# Swapping residues in an antibody Fv against a cyanobacterial addiction module protein

The starting design is an antibody Fv of 238 residues, and the model cannot settle on how it sits against its target, an addiction module protein from Cyanobacteriota. All structures here are predicted, and every verdict on binding is computed from them, not measured.

Target sequence, possibly a single domain: MTQISPQTIYDNLEFIDRIDIAQSAAYRQLAVEALADPELSLEWRKAIADRLNQANNELTIHLVEEDSY

Starting design: VH: QVQLLESGGKLVKPGGSLRLSCAASGFTLSKYNMIWIRQAPGKGLEWISYIFSGGGATIYADSLMGRFTISRDNAKNSLYLQMNSLRTEDTAVYYCARDDLTKVNDGFYVDIIAHWGQGTLVTVSS VL: DIVMTQSPLSLPVTPGEPASISCRSSQSLLNSHGINYLEWYLQKPGQSPQLLIYLASNRASGVPDRFSGSGSGTDFTLKISRVEAEDAGVYYCMQEGYRSITFGGGTKVEIK

The two are predicted to dock like this:
Amino acid sequence: MTQISPQTIYDNLEFIDRIDIAQSAAYRQLAVEALADPELSLEWRKAIADRLNQANNELTIHLVEEDSY
Amino acid sequence: QVQLLESGGKLVKPGGSLRLSCAASGFTLSKYNMIWIRQAPGKGLEWISYIFSGGGATIYADSLMGRFTISRDNAKNSLYLQMNSLRTEDTAVYYCARDDLTKVNDGFYVDIIAHWGQGTLVTVSS
Amino acid sequence: DIVMTQSPLSLPVTPGEPASISCRSSQSLLNSHGINYLEWYLQKPGQSPQLLIYLASNRASGVPDRFSGSGSGTDFTLKISRVEAEDAGVYYCMQEGYRSITFGGGTKVEIK
């Protein structure tokens, strides 16, 4: 709710497994709050969600250029 | 192969309720961001709802005024759309779609809607 | 919400001739990395939409090279260099970079 930028939330998630448990939990919570923020762009909500869910092993990366019609 | 199959569309009276299903095969649905989109007869495409992978945060189009709920059942590998207080304006073909996280540049990824189901027709009429 | 305006609404085309479809957004779709969050879809008669172009200019897998996308910011164009009978259908532009997903109103391409 304070002025933590979506860029900072996103960047903090990059190394989430390399920091202590309390700090990791705080960063994950800020990400969850950003996902619920209707004032945040869909681009940022998706980017933050995807990084959070990838860190939680809850998202699959699929390269569009590898699809067949 | 990736497949999405919607079902449950039928004739419903105004004020009624209906739940649509989208069965996924060829992938684990809970590991993808998923979307409902509709198309009224002879009209364009309209986004309805979005559910994120993992914990399943949800977003809805403002025009629905809280009447619709997106959900999923991981055990059944299925996505759902619960529609309440139906109106004639909700008559449409309803599609589910999968949002794919794809690489654009080194280390930069974006979500692209690349897979759509066949659609299921909901008719709201007296 | 971002308004996506397509023109023309209907485009009759003789086979073998070029076609051009315009999409204009009410706000810029260009991000700080130079990426435009704009997709093009084709819905052939009786079918669900299929992805043609992603991020303004990239052809999806299997899309013929007669399809090209261009533009940046608020003005985007889909071109078909030589229209074929199977290109008939309704073309939609779409954005998903703001608080919602919005589509253009569609352009119906008809083969004369």
């Amino acid at each position: 709710m304070t002025q933590i930028s979506p860029q900072t939330i996103y960047d903090n998630l990059e190394f989430i497994d390399r920091i202590d448990i309390a700090q990791s939990a705080a960063y994950r919570q800020l990400a969850v709050e950003a996902l619920a923020d209707p004032e945040l762009s869909l681009e940022w909500r998706k980017a933050i969600a995807d990084r959070l869910n990838q860190a939680n092993n809850e998202l699959t990366i699929h390269l569009v250029e590898e699809d067949s019609y | 192969q990736v497949q999405l199959l919607e079902s449950g569309g039928k004739l419903v009276k105004p004020g009624g309720s209906l739940r649509l299903s989208c069965a996924a095969s060829g992938f684990t649905l809970s590991k993808y961001n998923m979307i409902w989109i509709r198309q009224a007869p002879g009209k364009g495409l309209e986004w309805i709802s979005y559910i994120f992978s993992g914990g399943g945060a949800t977003i809805y189009a403002d025009s629905l005024m809280g009447r619709f709920t997106i959900s999923r059942d991981n055990a059944k590998n299925s996505l759902y759309l619960q529609m309440n207080s139906l109106r004639t304006e909700d008559t449409a073909v309803y599609y589910c779609a999968r949002d794919d996280l794809t690489k654009v540049n080194d280390g930069f990824y974006v979500d692209i809607i690349a897979h759509w189901g066949q659609g299921t027709l909901v008719t709201v009429s007296s | 919400d971002i308004v996506m305006t397509q023109s023309p609404l209907s485009l009759p085309v003789t086979p073998g001739e070029p076609a051009s479809i315009s999409c204009r957004s009410s706000q810029s779709l260009l991000n700080s990395h130079g990426i435009n969050y704009l997709e093009w879809y084709l819905q052939k008669p009786g079918q669900s939409p299929q992805l043609l172009i992603y991020l303004a200019s990239n052809r999806a897998s299997g899309v013929p090279d007669r399809f090209s996308g261009s533009g940046s910011g608020t003005d985007f164009t889909l071109k078909i260099s030589r229209v074929e009978a199977e290109d008939a259908g309704v073309y939609y532009c779409m954005q998903e970079g703001y608080r919602s997903i919005t589509f253009g109103g569609g352009t119906k391409v008809e083969i004369k």

Binder residues carry the label VH or VL and are numbered sequentially along each chain. Unlabelled residues belong to the target. Each mutant is made from, and compared with, the best design so far.

## VH L101Y and K103L

Predicted affinity falls. These CDR-H3 swaps add an aromatic ring and remove a positive charge, but the Fv still has no reliable placement, so contacts cannot explain the drop.

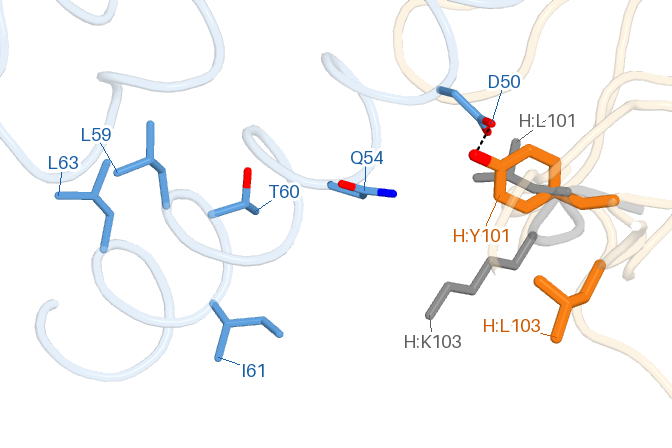
VH L101Y and K103L near target Asp50, Gln54 and Leu59, with old side chains gray, new ones orange and target residues blue. Dashes in these pictures mark polar contacts in a single prediction; the text counts only contacts that most of the models share.

## VH A57V and I59A, VL R99K

This mutant scores below the start. It shifts hydrophobic bulk within CDR-H2 and trades one base for another in CDR-L3, and its pose stays uncertain.

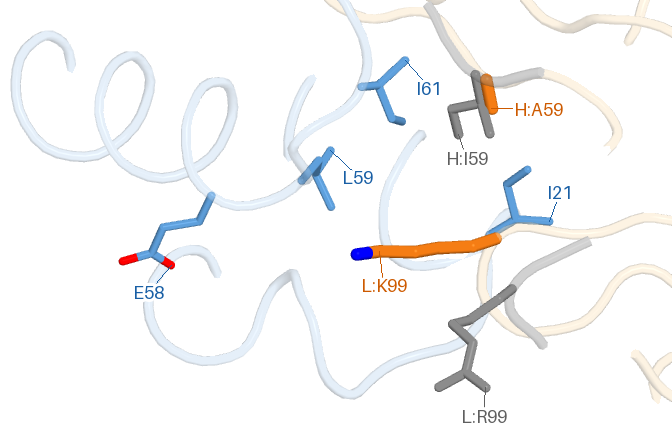
VL R99K and VH I59A near Ile21, Glu58, Leu59 and Ile61, with the old binder laid onto the new pose.

## VH K31Y, Y50N and I112V, VL Y98H

The result is a poorer predicted binder. The swaps span all three VH loops and CDR-L3, yet yield no dependable interface to interpret.

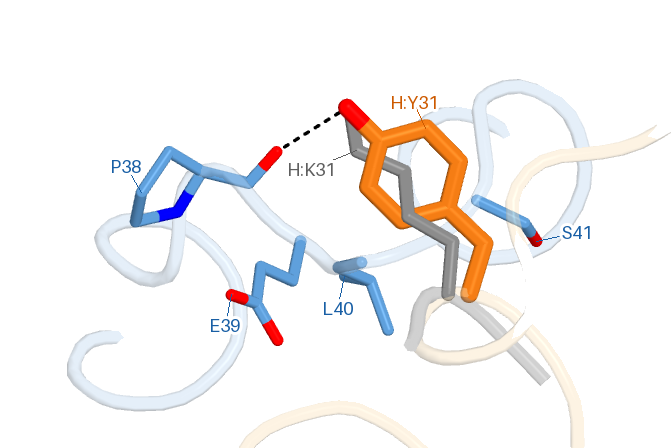
VH K31Y near Pro38 to Ser41, with the old binder overlaid on the new pose.

## VH D99N

By the model, this mutant is less likely to bind. An amide replaces a CDR-H3 carboxylate, but with neither version docked convincingly, the cause is unclear. The start remains the best design so far.

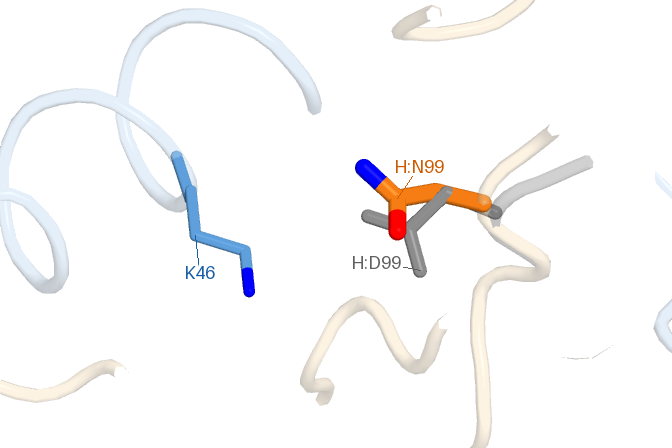
VH D99N beside Lys46.

## VH G54V, VL E96D and R99K

Predicted affinity rises sharply, and a defined pose appears. In CDR-H2, VH Val54 lies against Ala49, Leu52 and Asn53, offering a helix the nonpolar surface that glycine lacks. In CDR-L3, VL Asp96 forms a salt bridge with Lys46, while VL Lys99 forms one with Glu39 in a target loop.

Both VL swaps keep their charge and shorten the side chain, so fit may matter as well as sign. No swap is isolated, though R99K did not deliver a pose with its earlier partners. All three are carried forward.

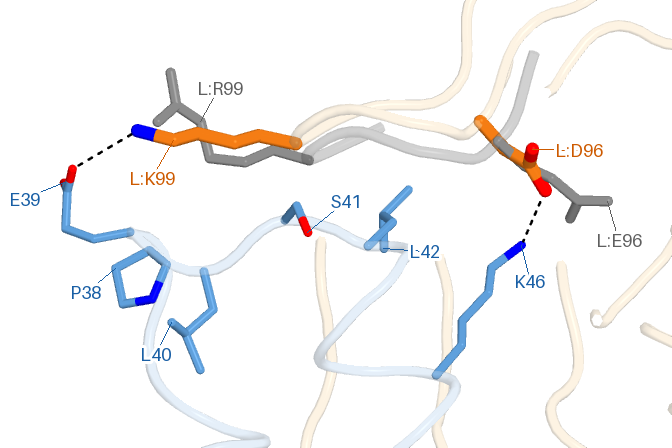
VL R99K and E96D with Glu39, Leu42 and Lys46.

## VH K31D and T58E, VL N31K and Y98V

Predicted affinity hardly moves. In CDR-H1, VH residue 31 loses its backbone hydrogen bond to Asn53, and VH Glu58 gives up threonine's faint contact with Arg45. In CDR-L1, VL Lys31 rests against Glu43 where asparagine hydrogen-bonded to it. VL Tyr37 also loses its bond to Glu43, but VL Ser32 gains one, perhaps compensating.

VL Val98 keeps tyrosine's bond to Leu42, which joins two backbones and needs no ring. The swaps are not kept.

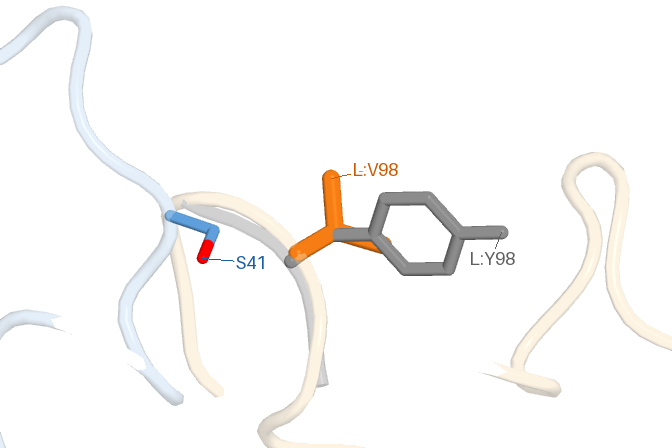
VL Y98V beside Ser41.

## VH K31D and A57V

This pair makes a better predicted binder. VH Ala57 touched Leu35, and the larger valine reaches Ala36 too, plausibly covering more of a hydrophobic helix face. VH Asp31 only grazes Asn53 and Asn57, without the backbone bond that lysine made.

The contacts point toward valine, but the two effects cannot be separated. Both swaps are kept. A57V had appeared in a poorer mutant before there was a pose, so its value may depend on context.

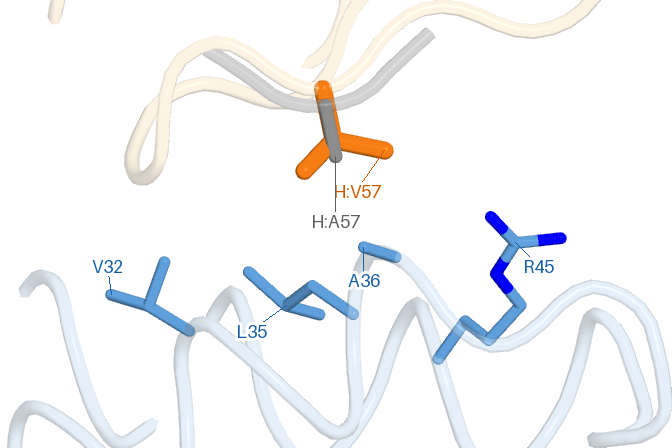
VH A57V with Val32, Leu35, Ala36 and Arg45.

## VH D31T and F52Y

The mutant scores far below the best design so far and loses its defined pose. VH Phe52 lay against Arg45, Lys46 and Ala49, where tyrosine's hydroxyl might be crowded or buried without a partner. VH Asp31 had only light contact with Asn53 and Asn57, which makes F52Y the likelier cause, though that is an inference.

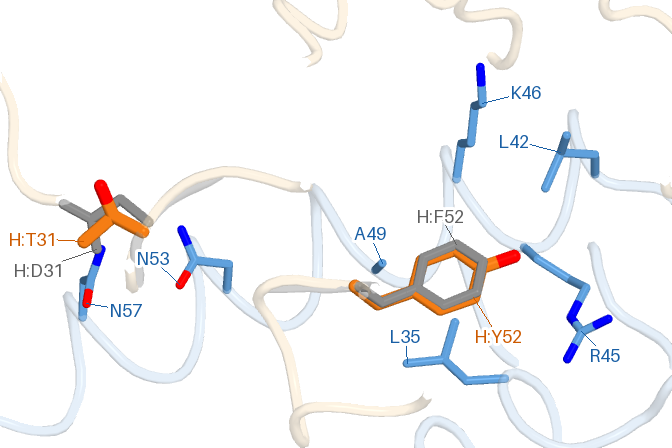
VH F52Y and D31T laid onto the earlier design's pose, near Arg45, Lys46, Ala49 and Asn53.

## VL G97L

Predicted affinity rises with this single CDR-L3 swap. Glycine merely brushed Ser41 and Glu43, whereas VL Leu97 packs against Glu43. A glutamate has a nonpolar stem that leucine can cover, and replacing glycine may also steady the loop. Leucine is carried forward.

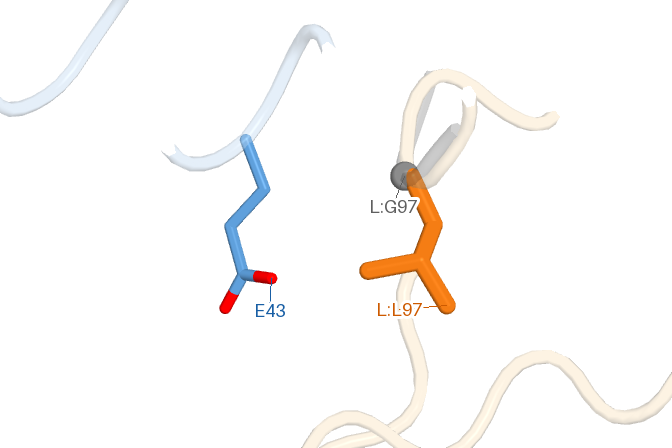
VL G97L beside Glu43, with the old binder laid onto the new pose.

## VL S32D and Y98H

The model rates this mutant level with the best design so far. VL residue 32 makes no lasting contact as serine or aspartate. VL His98 preserves the backbone bond to Leu42, as valine did, and VL Leu97 adds another without evident benefit. Neither swap is kept.

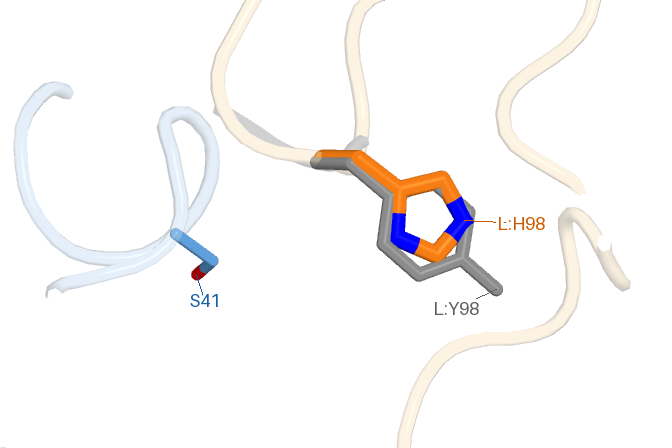
VL Y98H beside Ser41.

## VH D31V, G55A and D99E, VL D96N

This combination is a poorer predicted binder. VL Asn96 cannot keep aspartate's salt bridge to Lys46. VH Asp31 had regained its backbone bond to Asn53, and valine loses it, while the bond from VH Asn33 to Asp50 also disappears.

VH Glu99 retains aspartate's salt bridge to Lys46, and VH Ala55 sits more firmly on Val32 than glycine did. The lost polar contacts probably outweigh that small gain, though no single swap can be blamed.

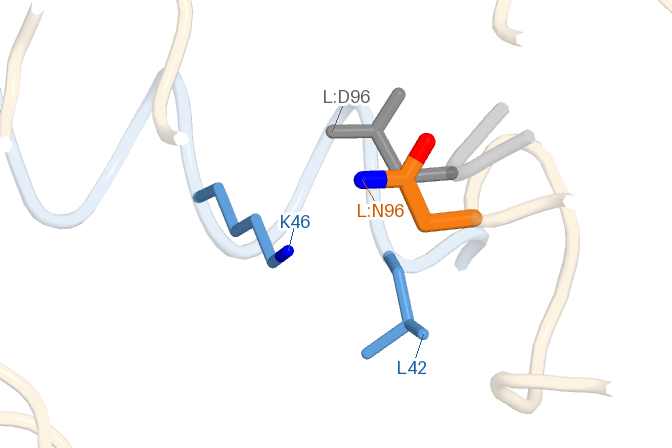
VL D96N with Leu42 and Lys46.

## VL H33K

Predicted binding is essentially unchanged. Neither histidine nor lysine at this CDR-L1 position holds a contact with the target, so the added charge has no partner there. The swap is set aside.

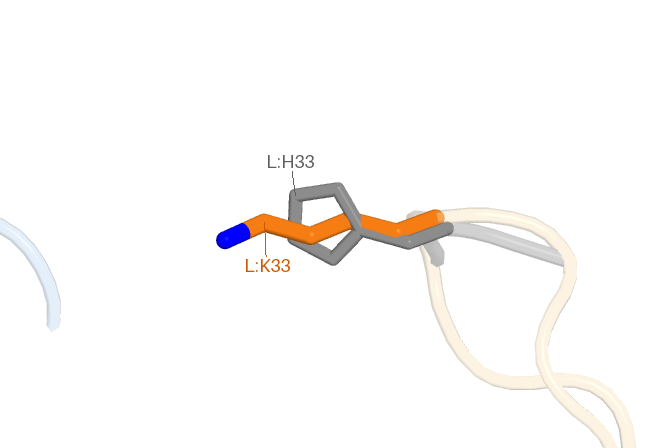
VL H33K, with no target residue near enough to draw.

## VH G55L

The model finds this mutant less likely to bind. Leucine only skims Val32, as glycine did, and VH Asp31 loses its backbone bond to Asn53. The bulk may disturb the CDR-H2 turn without adding useful packing.

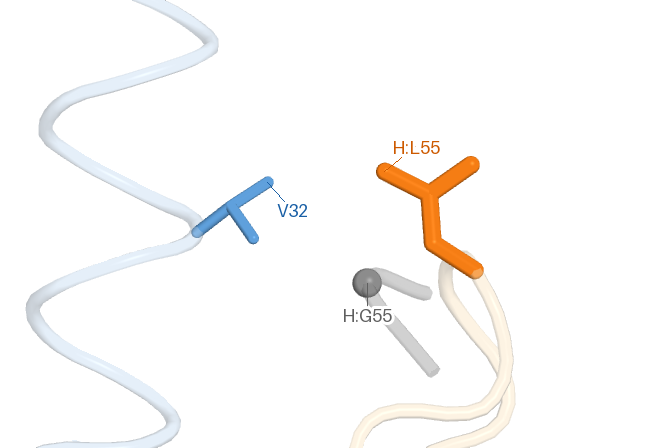
VH G55L beside Val32.

## VH S53A

The mutant scores about even with the best design so far. Serine and alanine both make slight contact with Asn53, suggesting that this CDR-H2 hydroxyl contributes little. Serine stays.

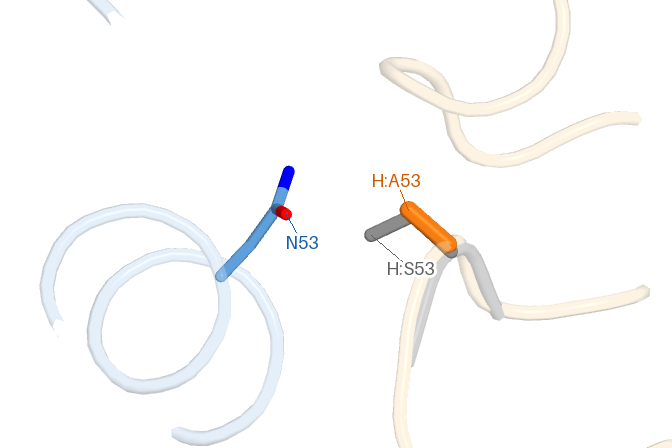
VH S53A beside Asn53.

## VH S53Y and VL Y98L

Predicted affinity falls steeply, and the pose becomes uncertain. VH Ser53 sat lightly against Asn53, and VL Tyr98 bonded to Leu42 through its backbone. Since VL position 98 has accepted valine and histidine, the likelier problem is a large ring at VH position 53, where only small residues have been tolerated.

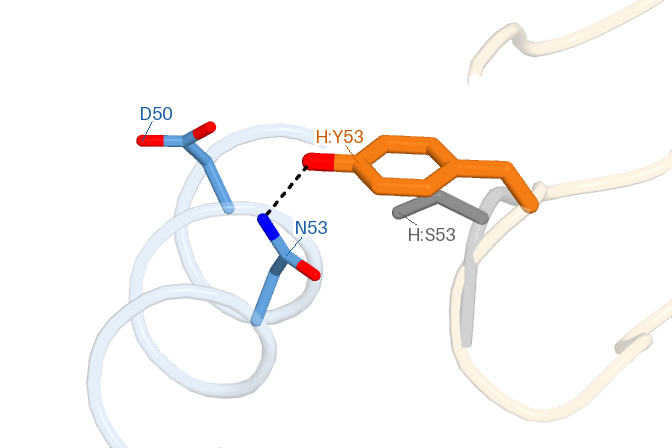
VH S53Y with Asp50 and Asn53.

## VH I59A

Predicted affinity holds steady. Alanine gives up most of isoleucine's packing on Arg45, and VL Asn31 stops packing on Glu43. A new hydrogen bond from the VH Thr58 backbone to Arg45 may offset these losses. Isoleucine stays.

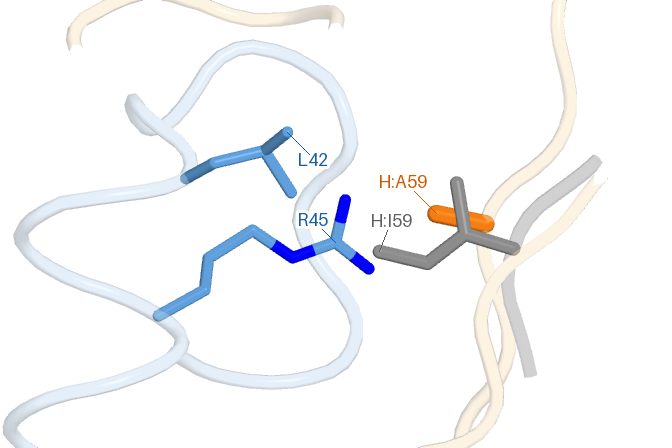
VH I59A with Leu42 and Arg45.

## VH F52L, D99N and L101M, VL I101V

This mutant is neither a better nor a poorer predicted binder. VH Leu52 covers Arg45, Lys46 and Ala49 as phenylalanine did, VH Met101 takes over leucine's contact with Asp50, and VL residue 101 remains marginal to Leu42.

VH Asn99 loses the salt bridge to Lys46, but VH Tyr50 now hydrogen-bonds to that lysine and packs on Leu42, and VH Asn33 bonds to the Lys46 backbone. These gains may also balance contacts lost at Asn53, Ala36 and Glu43. None of the swaps is kept.

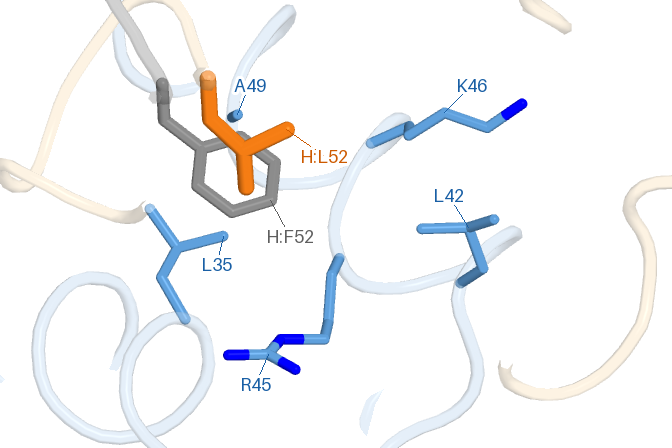
VH F52L with Arg45, Lys46 and Ala49.

## VH L101P and T102F, VL S32D and H33K

The mutant scores above the best design so far. VH Pro101 keeps leucine's contact with Asp50, and VH Phe102, like threonine, makes no lasting contact. Further along CDR-H3, however, the VH Gly107 backbone now bonds to Tyr10, and VH Phe108 packs on Tyr10 and Trp44. Proline may favor a loop shape that allows this.

VL residues 32 and 33 previously stood clear of the target. VL Lys33 now hydrogen-bonds to Gln7 and lies against Trp44, while VL Asp32 comes close to the like-charged Glu43. H33K alone changed little, as did S32D with Y98H, so the gain seems to need the VH swaps or the combination. All four are kept.

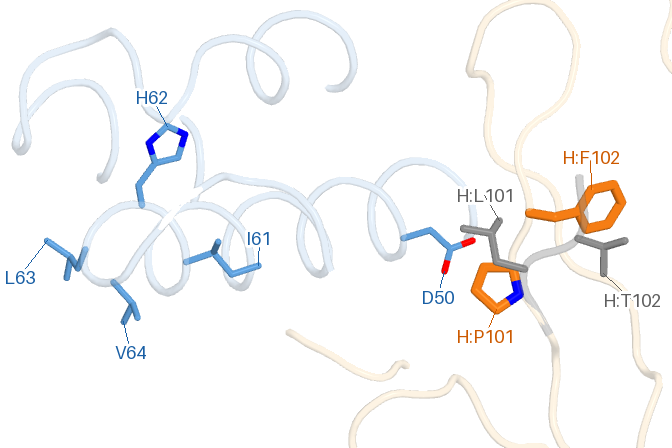
VH L101P and T102F with Asp50 and Ile61 to Val64.

## The final design

That last mutant is the best overall, a far better predicted binder than the start, with a confidently modelled interface. It carries VH K31D, G54V, A57V, L101P and T102F, and VL S32D, H33K, E96D, G97L and R99K.

Final sequence: VH: QVQLLESGGKLVKPGGSLRLSCAASGFTLSDYNMIWIRQAPGKGLEWISYIFSVGGVTIYADSLMGRFTISRDNAKNSLYLQMNSLRTEDTAVYYCARDDPFKVNDGFYVDIIAHWGQGTLVTVSS VL: DIVMTQSPLSLPVTPGEPASISCRSSQSLLNDKGINYLEWYLQKPGQSPQLLIYLASNRASGVPDRFSGSGSGTDFTLKISRVEAEDAGVYYCMQDLYKSITFGGGTKVEIK

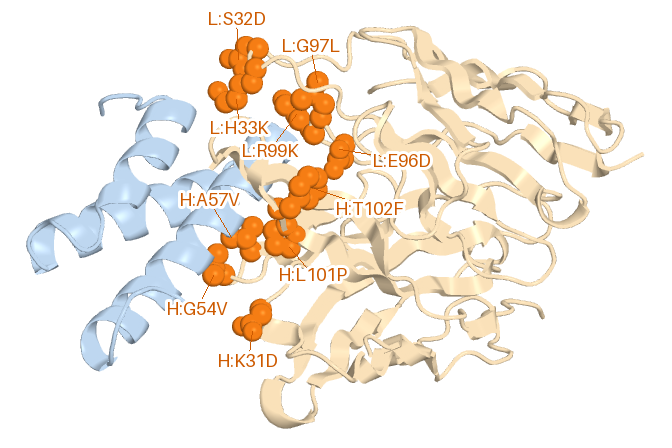
The final complex, with the target pale blue, the binder pale orange and side chains that differ from the start as orange spheres.

## What this target wants

The predictions favor a binder centred on the helix from Leu42 to Gln54. Lys46 pairs with the acids VL Asp96 and VH Asp99, although the latter seems replaceable when other hydrogen bonds form. Glu39 pairs with a base, VL Lys99. Glu43 takes packing from VL Leu97, the one gain traced to a single swap, and a hydrogen bond from VL Asn31. Leu42 is held through the backbone of VL residue 98, whose side chain can vary.

In CDR-H2, the model favors nonpolar side chains: phenylalanine or leucine at VH 52, and valine at VH 54 and 57, together covering Leu35, Ala36, Ala49 and Leu52. The aromatic VH Phe108 and Tyr109 extend the interface across Tyr10, Trp44 and Gln54, with VL Lys33 reaching Gln7.

The predictions argue against bulk at VH 55 and, less certainly because other swaps came along, against tyrosine at VH 52 or 53 and loss of the charge at VL 96. Two like-charge pairings remain, VL Asp32 near Glu43 and VH Asp111 near Asp50, and the final design's standing is no evidence that either helps.